A phenylalanine set in a β-strand, with charged residues to one side and a valine-valine-proline stretch to the other, marks the site considered here on a protease complex subunit PrcB family protein from Thermoactinomycetaceae. The binder is a nanobody. All structures and effects on binding described below are computed predictions, not laboratory measurements.

Target sequence: MSSQRQRSFEPKFRIISLKEQKKLPLSVTEWVHERKTVRGVSEYRRNKYSYLMISLGSRPNPGYRLELVKVETGRKETAVFVEEKFPLPGRMYPQVVVYPYLLAEVRGPVQVCLIRPDQSVVPFS

Starting nanobody: QVQLVESGGGLVQAGGSLRLSCAASGSISSVEARGWYRQAPGKQRELVAAILKFGLIVYADSVKGRFTLSRDNAKNTVYLQMNSLKPEDTAVYYCNVGTKEEYWGQGTQVTVSS

Backbone model:
């Protein structure tokens, strides 16, 4: 073992990209598909970590998006800040319902906060 | 049965300081967060600062560097030191304790004149 190892810790919060999501076990991908339809924060527990999903629920068109803004990590917990992006004024969008969400691997408690368009912050609900 | 008593609000000129206090009476179990929210007229209530269960302190970006949240566990009290106050900080400030249930103070007015 090297005394120069600089990453012997596991991150408390890590976004799972869409590419990586395609490689997740079927049970997880089915959970994502079902739960993304309900606005809120959902957790799928594993032994040493959880999958955390932050979902807007159903939205009427692809102009609605959910974006990660920042993550603040403490010793035993994490605060995650997200922002909803809205359709651009005057742009046409397909009339297709979407379910915008973020999926992450998490270790320990997470509090999710929403940054509103006026830049105010509230607990995500 | 938790009661939250706020104090320290008032009128102050821009650039000034105020210190808000929130004392909790009664027994609080399973605290997830403690802190302060504010609500300006015609706006929704928003987070100002909170101490999470294990000590992480989060601030709204608009107050970061100017406001400091602290606590005194022996007195069951949280404090919000507000420095470099701006007219935009004018609001009713509410103490909050987040558990399975939410507990709110009565609110204390902070008015910052230009």
């Amino acid at each position: 073992m090297s005394s120069q190892r600089q990453r012997s810790f596991e991150p408390k919060f890590r976004i799972i990209s869409l590419k990586e999501q395609k490689k997740l076990p079927l049970s997880v991908t089915e959970w994502v598909h079902e739960r993304k339809t309900v606005r809120g924060v959902s957790e799928y527990r594993r032994n040493k970590y959880s999958y955390l999903m932050i979902s807007l629920g159903s939205r009427p068109n692809p102009g609605y998006r959910l974006e990660l803004v920042k993550v603040e990590t403490g010793r035993k917990e994490t605060a995650v800040f997200v922002e909803e992006k809205f359709p651009l004024p005057g742009r046409m969008y397909p009339q297709v319902v979407v379910y915008p969400y973020l999926l992450a691997e998490v270790r320990g408690p997470v509090q999710v906060c929403l940054i509103r368009p006026d830049q105010s912050v509230v607990p995500f609900s | 049965q938790v009661q939250l008593v706020e104090s320290g609000g008032g009128l102050v000129q821009a650039g000034g300081s105020l210190r808000l206090s929130c004392a909790a009476s009664g027994s609080i179990s399973s605290v997830e967060a403690r802190g302060w929210y504010r609500q300006a007229p015609g706006k929704q209530r928003e987070l100002v600062a909170a101490i999470l269960k294990f000590g992480l302190i989060v601030y709204a970006d608009s107050v970061k560097g100017r406001f400091t949240l602290s606590r005194d566990n022996a007195k069951n009290t949280v404090y919000l030191q507000m420095n470099s106050l701006k007219p935009e900080d004018t609001a009713v400030y509410y103490c909050n304790v987040g558990t399975k249930e939410e507990y709110w103070g009565q609110g204390t007015q902070v008015t910052v004149s230009s």

Numbering is sequential along each chain and follows no antibody scheme. In the starting model, Val58 of the binder's CDR2 rests on that phenylalanine, Phe81, while binder Leu52, Phe54 and Leu56 gather around target Glu77. The framework lies along the target between Arg116 and Pro123, and its Asp61 and Lys64 form salt bridges with target Lys70 and Glu72, respectively. Each variant is built on and compared with the current lead, initially this design.

Replacing binder Val58 with Gly gives a large predicted loss. Valine covers target Phe81, whereas the glycine variant cannot be placed on the target with confidence. Losing the side chain probably uncovers the aromatic ring and may also loosen the binder's backbone.

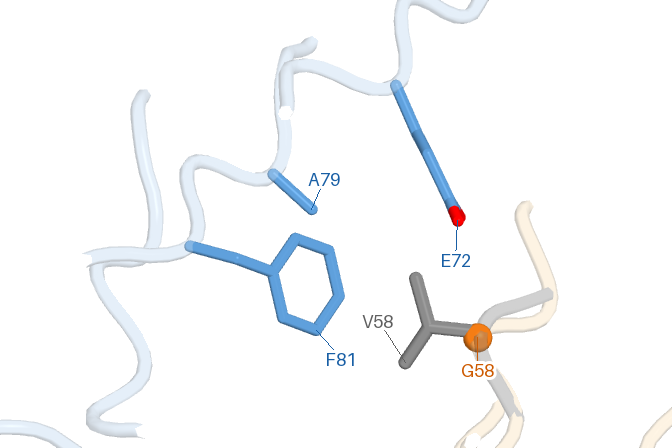
Val58 to Gly, overlaid on the earlier pose near target Glu72, Ala79 and Phe81, with the old side chain gray, the new residue orange and the target blue. Throughout, dashed lines are the polar contacts of just the one model drawn; a bond that most other predictions lack is treated as absent in the text.

Ala33 to Ile, in CDR1, is strongly favored by the calculation and becomes the current lead. Alanine has no stable partner, but isoleucine reaches target Val121, a plausible hydrophobic match. The pose also shifts: binder Glu32 meets target Pro123 and forms a backbone hydrogen bond to Gln111, binder Tyr37 moves from Pro123 to Ser120, and binder Gln44 leaves Arg116. The gain may owe something to this rearrangement as well.

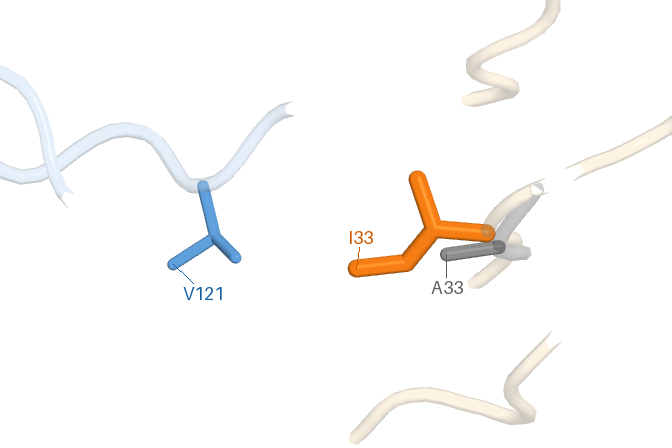
Ala33 to Ile beside target Val121, with the old binder overlaid on the new pose.

Glu32 to Leu with Lys53 to His ranks far worse. In a shifted pose, His53 preserves the lysine's contacts with target Gln111, but Leu32 loses the backbone hydrogen bond to that residue and only grazes Pro123. The contacts point toward position 32, although the two replacements are not separated.

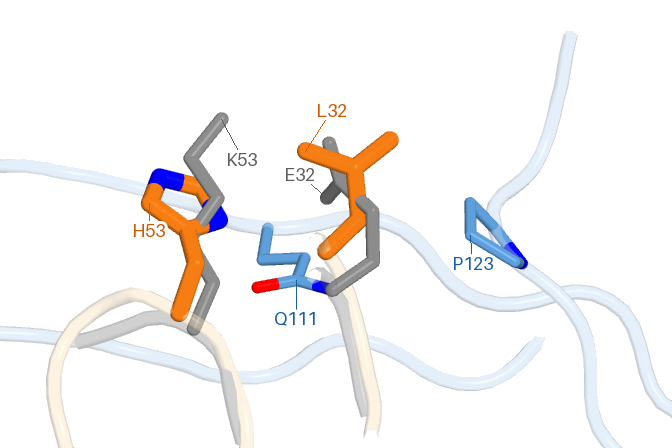
Glu32 to Leu and Lys53 to His, with target Gln111 and Pro123.

On its own, Glu32 to Val is predicted to be strongly deleterious. Valine lies against target Gln111 and Pro123, yet the backbones of binder residues 32 and 53 both lose their hydrogen bonds to Gln111, and Ile33 slides from target Val121 to Cys113 and Val122. The new packing apparently fails to compensate.

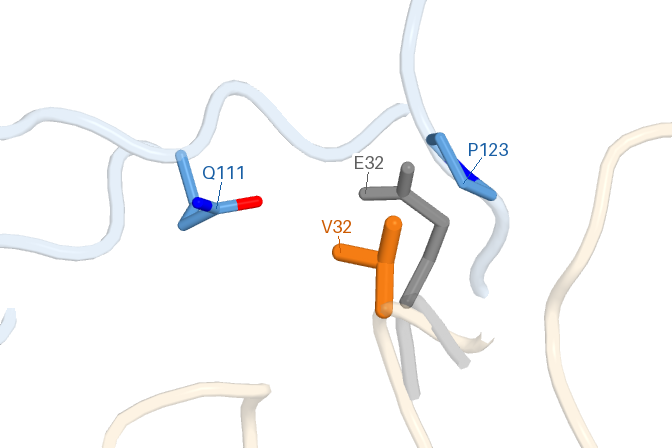
Glu32 to Val, with target Gln111 and Pro123.

Glu32 to Ser is far inferior by the score. The small polar side chain scarcely reaches target Pro123, and the hydrogen bond to Gln111 again disappears. Since that bond comes from the binder's backbone, glutamate may act indirectly in this lead, by holding the loop in a suitable position.

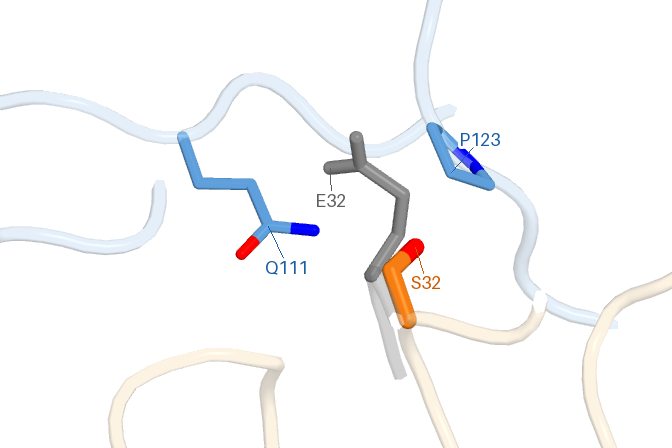
Glu32 to Ser, with target Gln111 and Pro123.

In CDR3, Gly98 to Val with Glu102 to Val yields a predicted gain, and both are carried forward. Where glycine has no lasting contact, Val98 packs against target Val122 and Pro123. Val102 gives up the glutamate's salt bridge to target Arg116 and only brushes Val122, while binder Ile33 gains Val122 and binder Trp104 meets Ser120. Better coverage of the nonpolar stretch may outweigh the lost ion pair, but neither replacement can be credited alone.

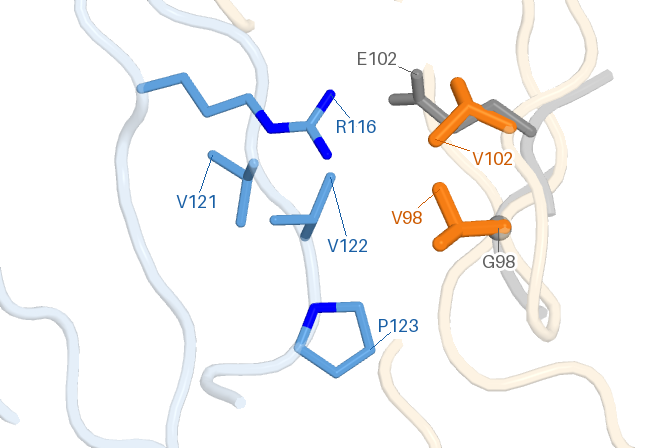
Gly98 to Val and Glu102 to Val, with target Arg116, Val121, Val122 and Pro123.

The CDR2 pair Leu52 to Ala and Phe54 to Trp is strongly disfavored. Leucine lightly touches target Ala79, Phe81, Gln111 and Cys113; alanine retains only a faint contact with Gln111. Tryptophan meets the same target residues as phenylalanine: Glu77, Pro109, Val110 and Gln111. A gap at position 52 or excess bulk at 54 could be responsible.

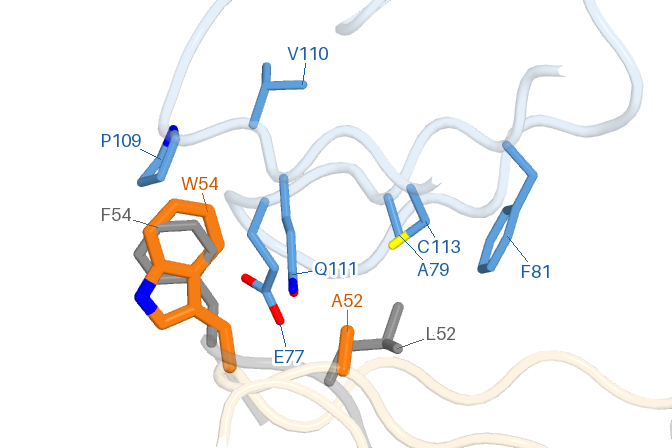
Leu52 to Ala and Phe54 to Trp, with target Glu77, Ala79, Phe81, Pro109, Val110, Gln111 and Cys113.

A variant combining Glu32 to Val, Phe54 to Lys, Leu56 to Met and Thr99 to Ile ranks better, and all four replacements enter the current lead. Val32 keeps target Pro123, Met56 keeps Glu72, Glu77 and Ala79, and position 99 still has no steady partner. Lys54 sheds the ring's packing and just reaches target Glu77, whose charge it complements. Meanwhile binder Leu52 settles onto Gln111 and Cys113, and Ile33 takes over Pro123 from Val98.

No single replacement accounts demonstrably for the gain. Valine at 32, costly earlier, may be tolerated because the glutamate it now replaces already lacks the bond to Gln111, or the other changes may simply outweigh its cost.

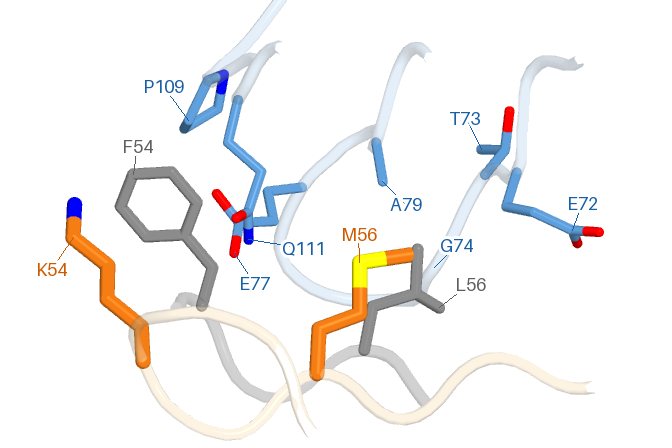
Leu56 to Met and Phe54 to Lys, with target residues including Glu72, Glu77, Ala79, Pro109 and Gln111.

Together, Ser29 to Phe, Val32 to Glu, Arg34 to Met and Met56 to Leu produce a predicted loss. Positions 29 and 34 do not engage the target before or after, and the two reversions keep their partners. The cost may be indirect, since binder Leu52 withdraws from target Gln111 and Cys113 and binder Lys53 loses its backbone hydrogen bond to Gln111.

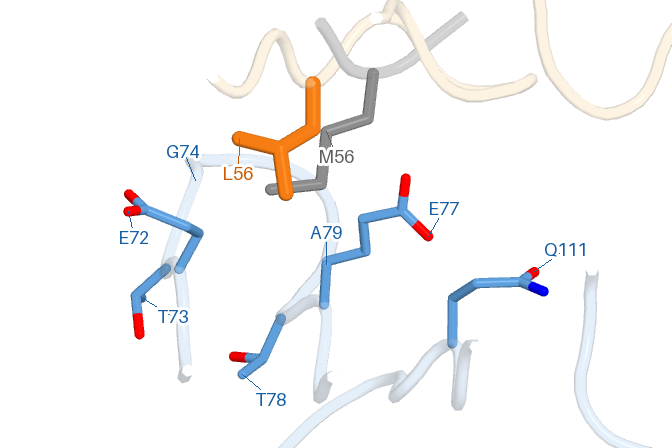
Met56 to Leu, with target residues including Glu72, Glu77 and Ala79.

Exchanging Ile33 for Leu is disfavored by the calculation. Isoleucine spans target Val121, Val122 and Pro123, whereas leucine holds only Val121, and binder Lys53 also leaves Pro123. The two side chains are isomers of similar hydrophobicity, so the position of the branch appears to matter.

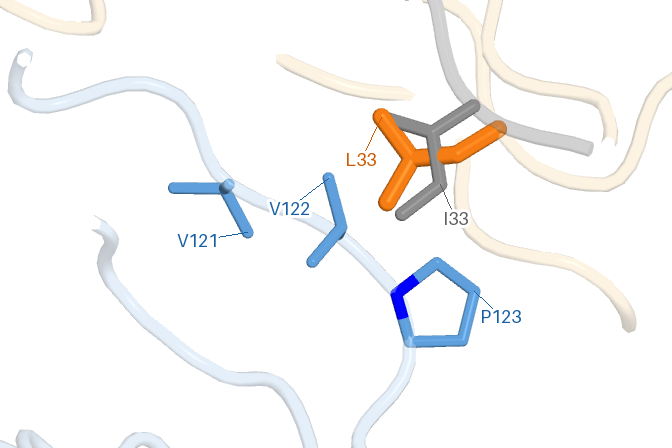
Ile33 to Leu, with target Val121, Val122 and Pro123.

Asn96 to Glu, in CDR3, brings a large predicted loss. Asparagine merely skims target Ser120, but with glutamate the complex has no reliable pose, so the contacts cannot explain the result. A longer, charged side chain may be hard to accommodate here, even with target Arg116 nearby.

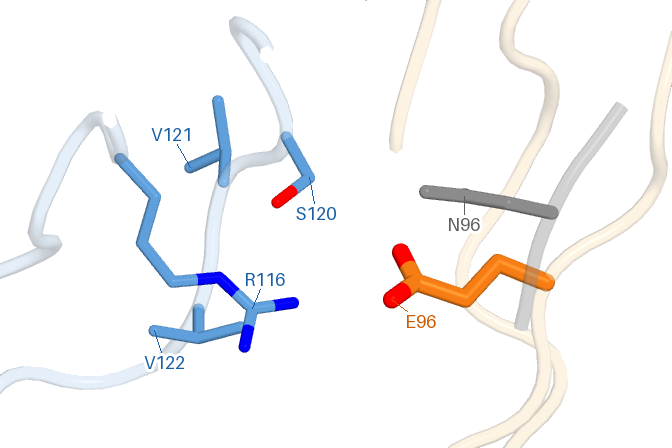
Asn96 to Glu, with target Arg116, Ser120, Val121 and Val122.

Tyr59 to Phe, in CDR2, is predicted to be neutral, and the current lead keeps its tyrosine. Both residues form a hydrogen bond to target Lys70 through their backbone, which presumably makes the ring hydroxyl dispensable.

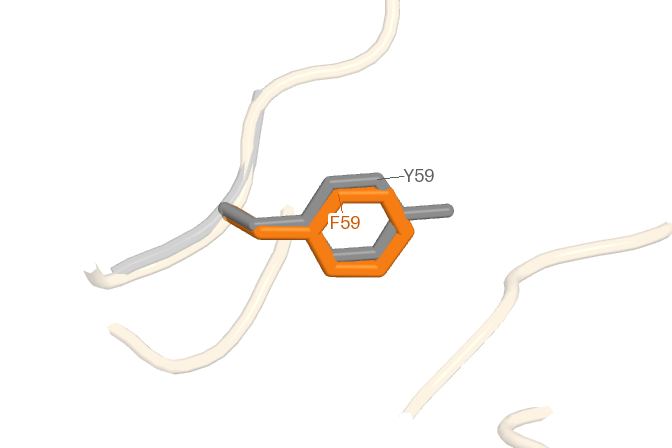
Tyr59 to Phe, with no target residue near enough to be drawn.

Ile33 to Val combined with Leu52 to Ile ranks far worse. The shorter Val33 retains target Pro123 but releases Val121 and Val122, and binder Lys53 loses Pro123. Ile52 adds target Phe81 to Gln111 and Cys113. Reduced reach at 33 is a plausible cause, though altered branching at 52 may contribute.

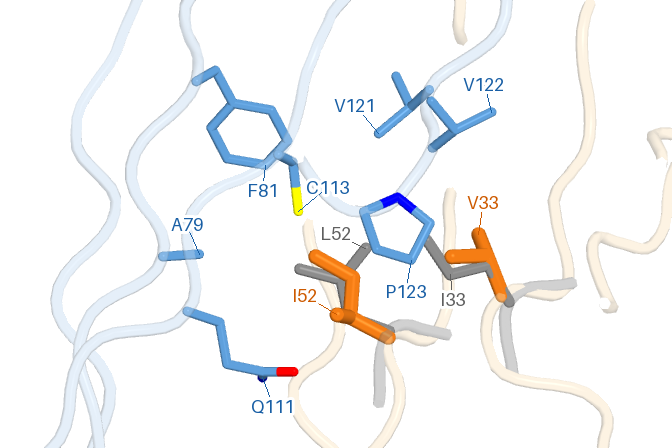
Ile33 to Val and Leu52 to Ile, with target Ala79, Phe81, Gln111, Cys113 and Val121 to Pro123.

The calculation strongly disfavors Leu52 to Phe with Val58 to Ala. Phe52 extends to target Ala79 and Phe81, and Ala58 still touches Glu72 and Phe81, albeit with less nonpolar surface. Binder Lys53, however, loses both its bond to Gln111 and its packing against Pro123, and binder Met56 trades Ala79 for Thr73. Enlarging one side chain seemingly does not make up for shrinking its neighbor.

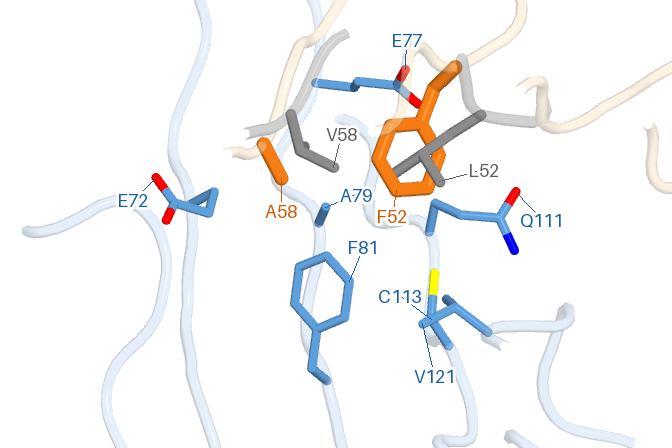
Leu52 to Phe and Val58 to Ala, with target residues including Glu72, Ala79, Phe81, Gln111 and Cys113.

Val98 to Asn is inferior by the score. Both side chains contact target Val122, so the difference probably lies in chemistry: an amide against a valine surrenders some hydration without receiving a hydrogen bond in return.

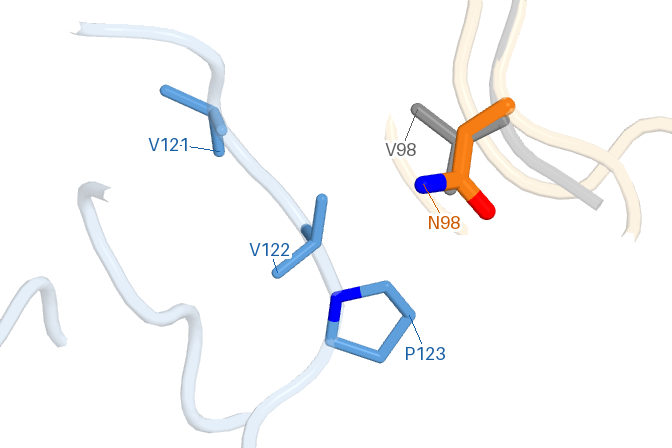
Val98 to Asn, with target Val121, Val122 and Pro123.

The combination of Val32 to Leu, Leu52 to Ile, Tyr59 to Ser and Val102 to Ala is predicted to be strongly deleterious. Leu32 keeps target Pro123, and Ser59 keeps the backbone bond to Lys70. Ile52 abandons Gln111 and Cys113 for Ala79, Ala102 loses the valine's marginal contacts, and binder Lys53 leaves Pro123. The shift at 52 is suggestive, but the loss cannot be apportioned.

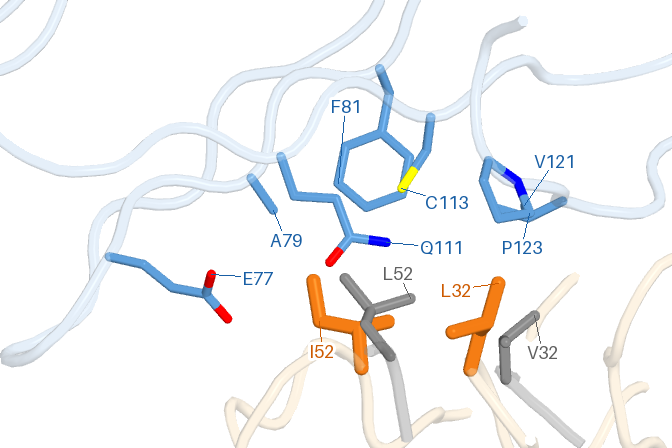
Leu52 to Ile and Val32 to Leu, with target residues including Ala79, Gln111, Cys113 and Pro123.

Leu52 to Phe alone ranks worse. The ring keeps the leucine's partners, target Gln111 and Cys113, but binder Lys53 again loses its hold on Gln111 and Pro123, suggesting that the extra bulk displaces it. The loss is milder than with Val58 to Ala included, which implies that trimming Val58 carries its own cost.

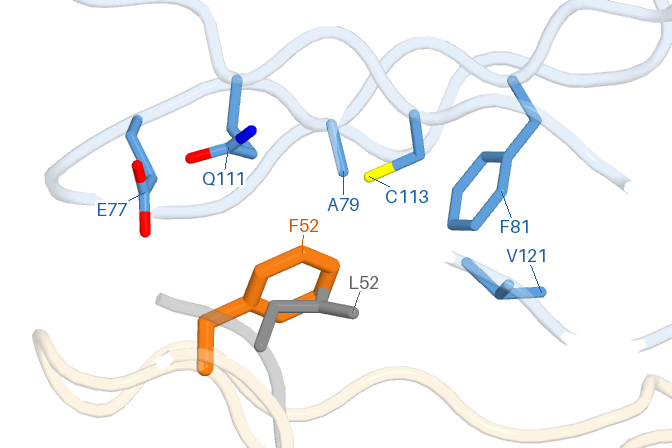
Leu52 to Phe, with target Glu77, Ala79, Phe81, Gln111, Cys113 and Val121.

The best design overall carries Glu32 to Val, Ala33 to Ile, Phe54 to Lys, Leu56 to Met, Gly98 to Val, Thr99 to Ile and Glu102 to Val. It ranks far better than the start, and its interface is predicted with confidence.

Final nanobody: QVQLVESGGGLVQAGGSLRLSCAASGSISSVVIRGWYRQAPGKQRELVAAILKKGMIVYADSVKGRFTLSRDNAKNTVYLQMNSLKPEDTAVYYCNVVIKEVYWGQGTQVTVSS

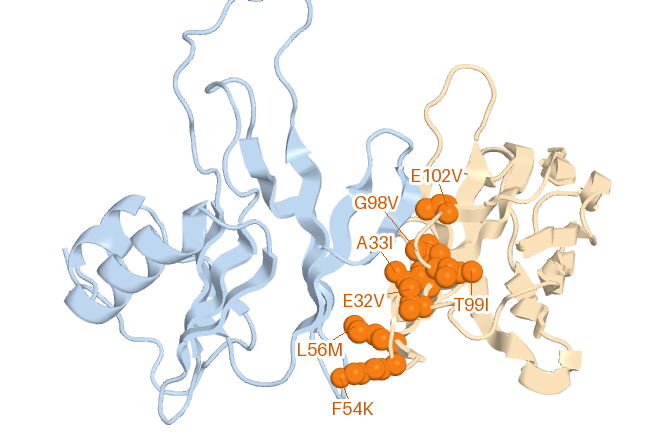
The whole final complex, with the target pale blue, the binder pale orange and side chains that differ from the start as orange spheres.

The predictions favor a binder that covers this target's nonpolar strand surfaces with closely fitted aliphatic side chains. Isoleucine at 33 spans target Val121 to Pro123, valine at 98 sits on Val122, leucine at 52 lies against Gln111 and Cys113, and valine at 58 covers Phe81. Around them, the modelled interface retains hydrogen bonds from the backbones of binder Lys53 and Tyr59 to target Gln111 and Lys70, another from binder Tyr37 to the backbone of Val121, and the salt bridges of binder Asp61 and Lys64. Position 59 accepts either tyrosine or phenylalanine, while Val32, Lys54, Met56, Ile99 and Val102 are supported only in combination.

The calculations discourage shrinking Val58, reshaping Ile33, and placing an aromatic ring at 52, an amide at 98 or glutamate at 96. They also counsel care with replacements that disturb the backbone hydrogen bonds to target Gln111, since added packing elsewhere repeatedly fails to rescue variants that lose them.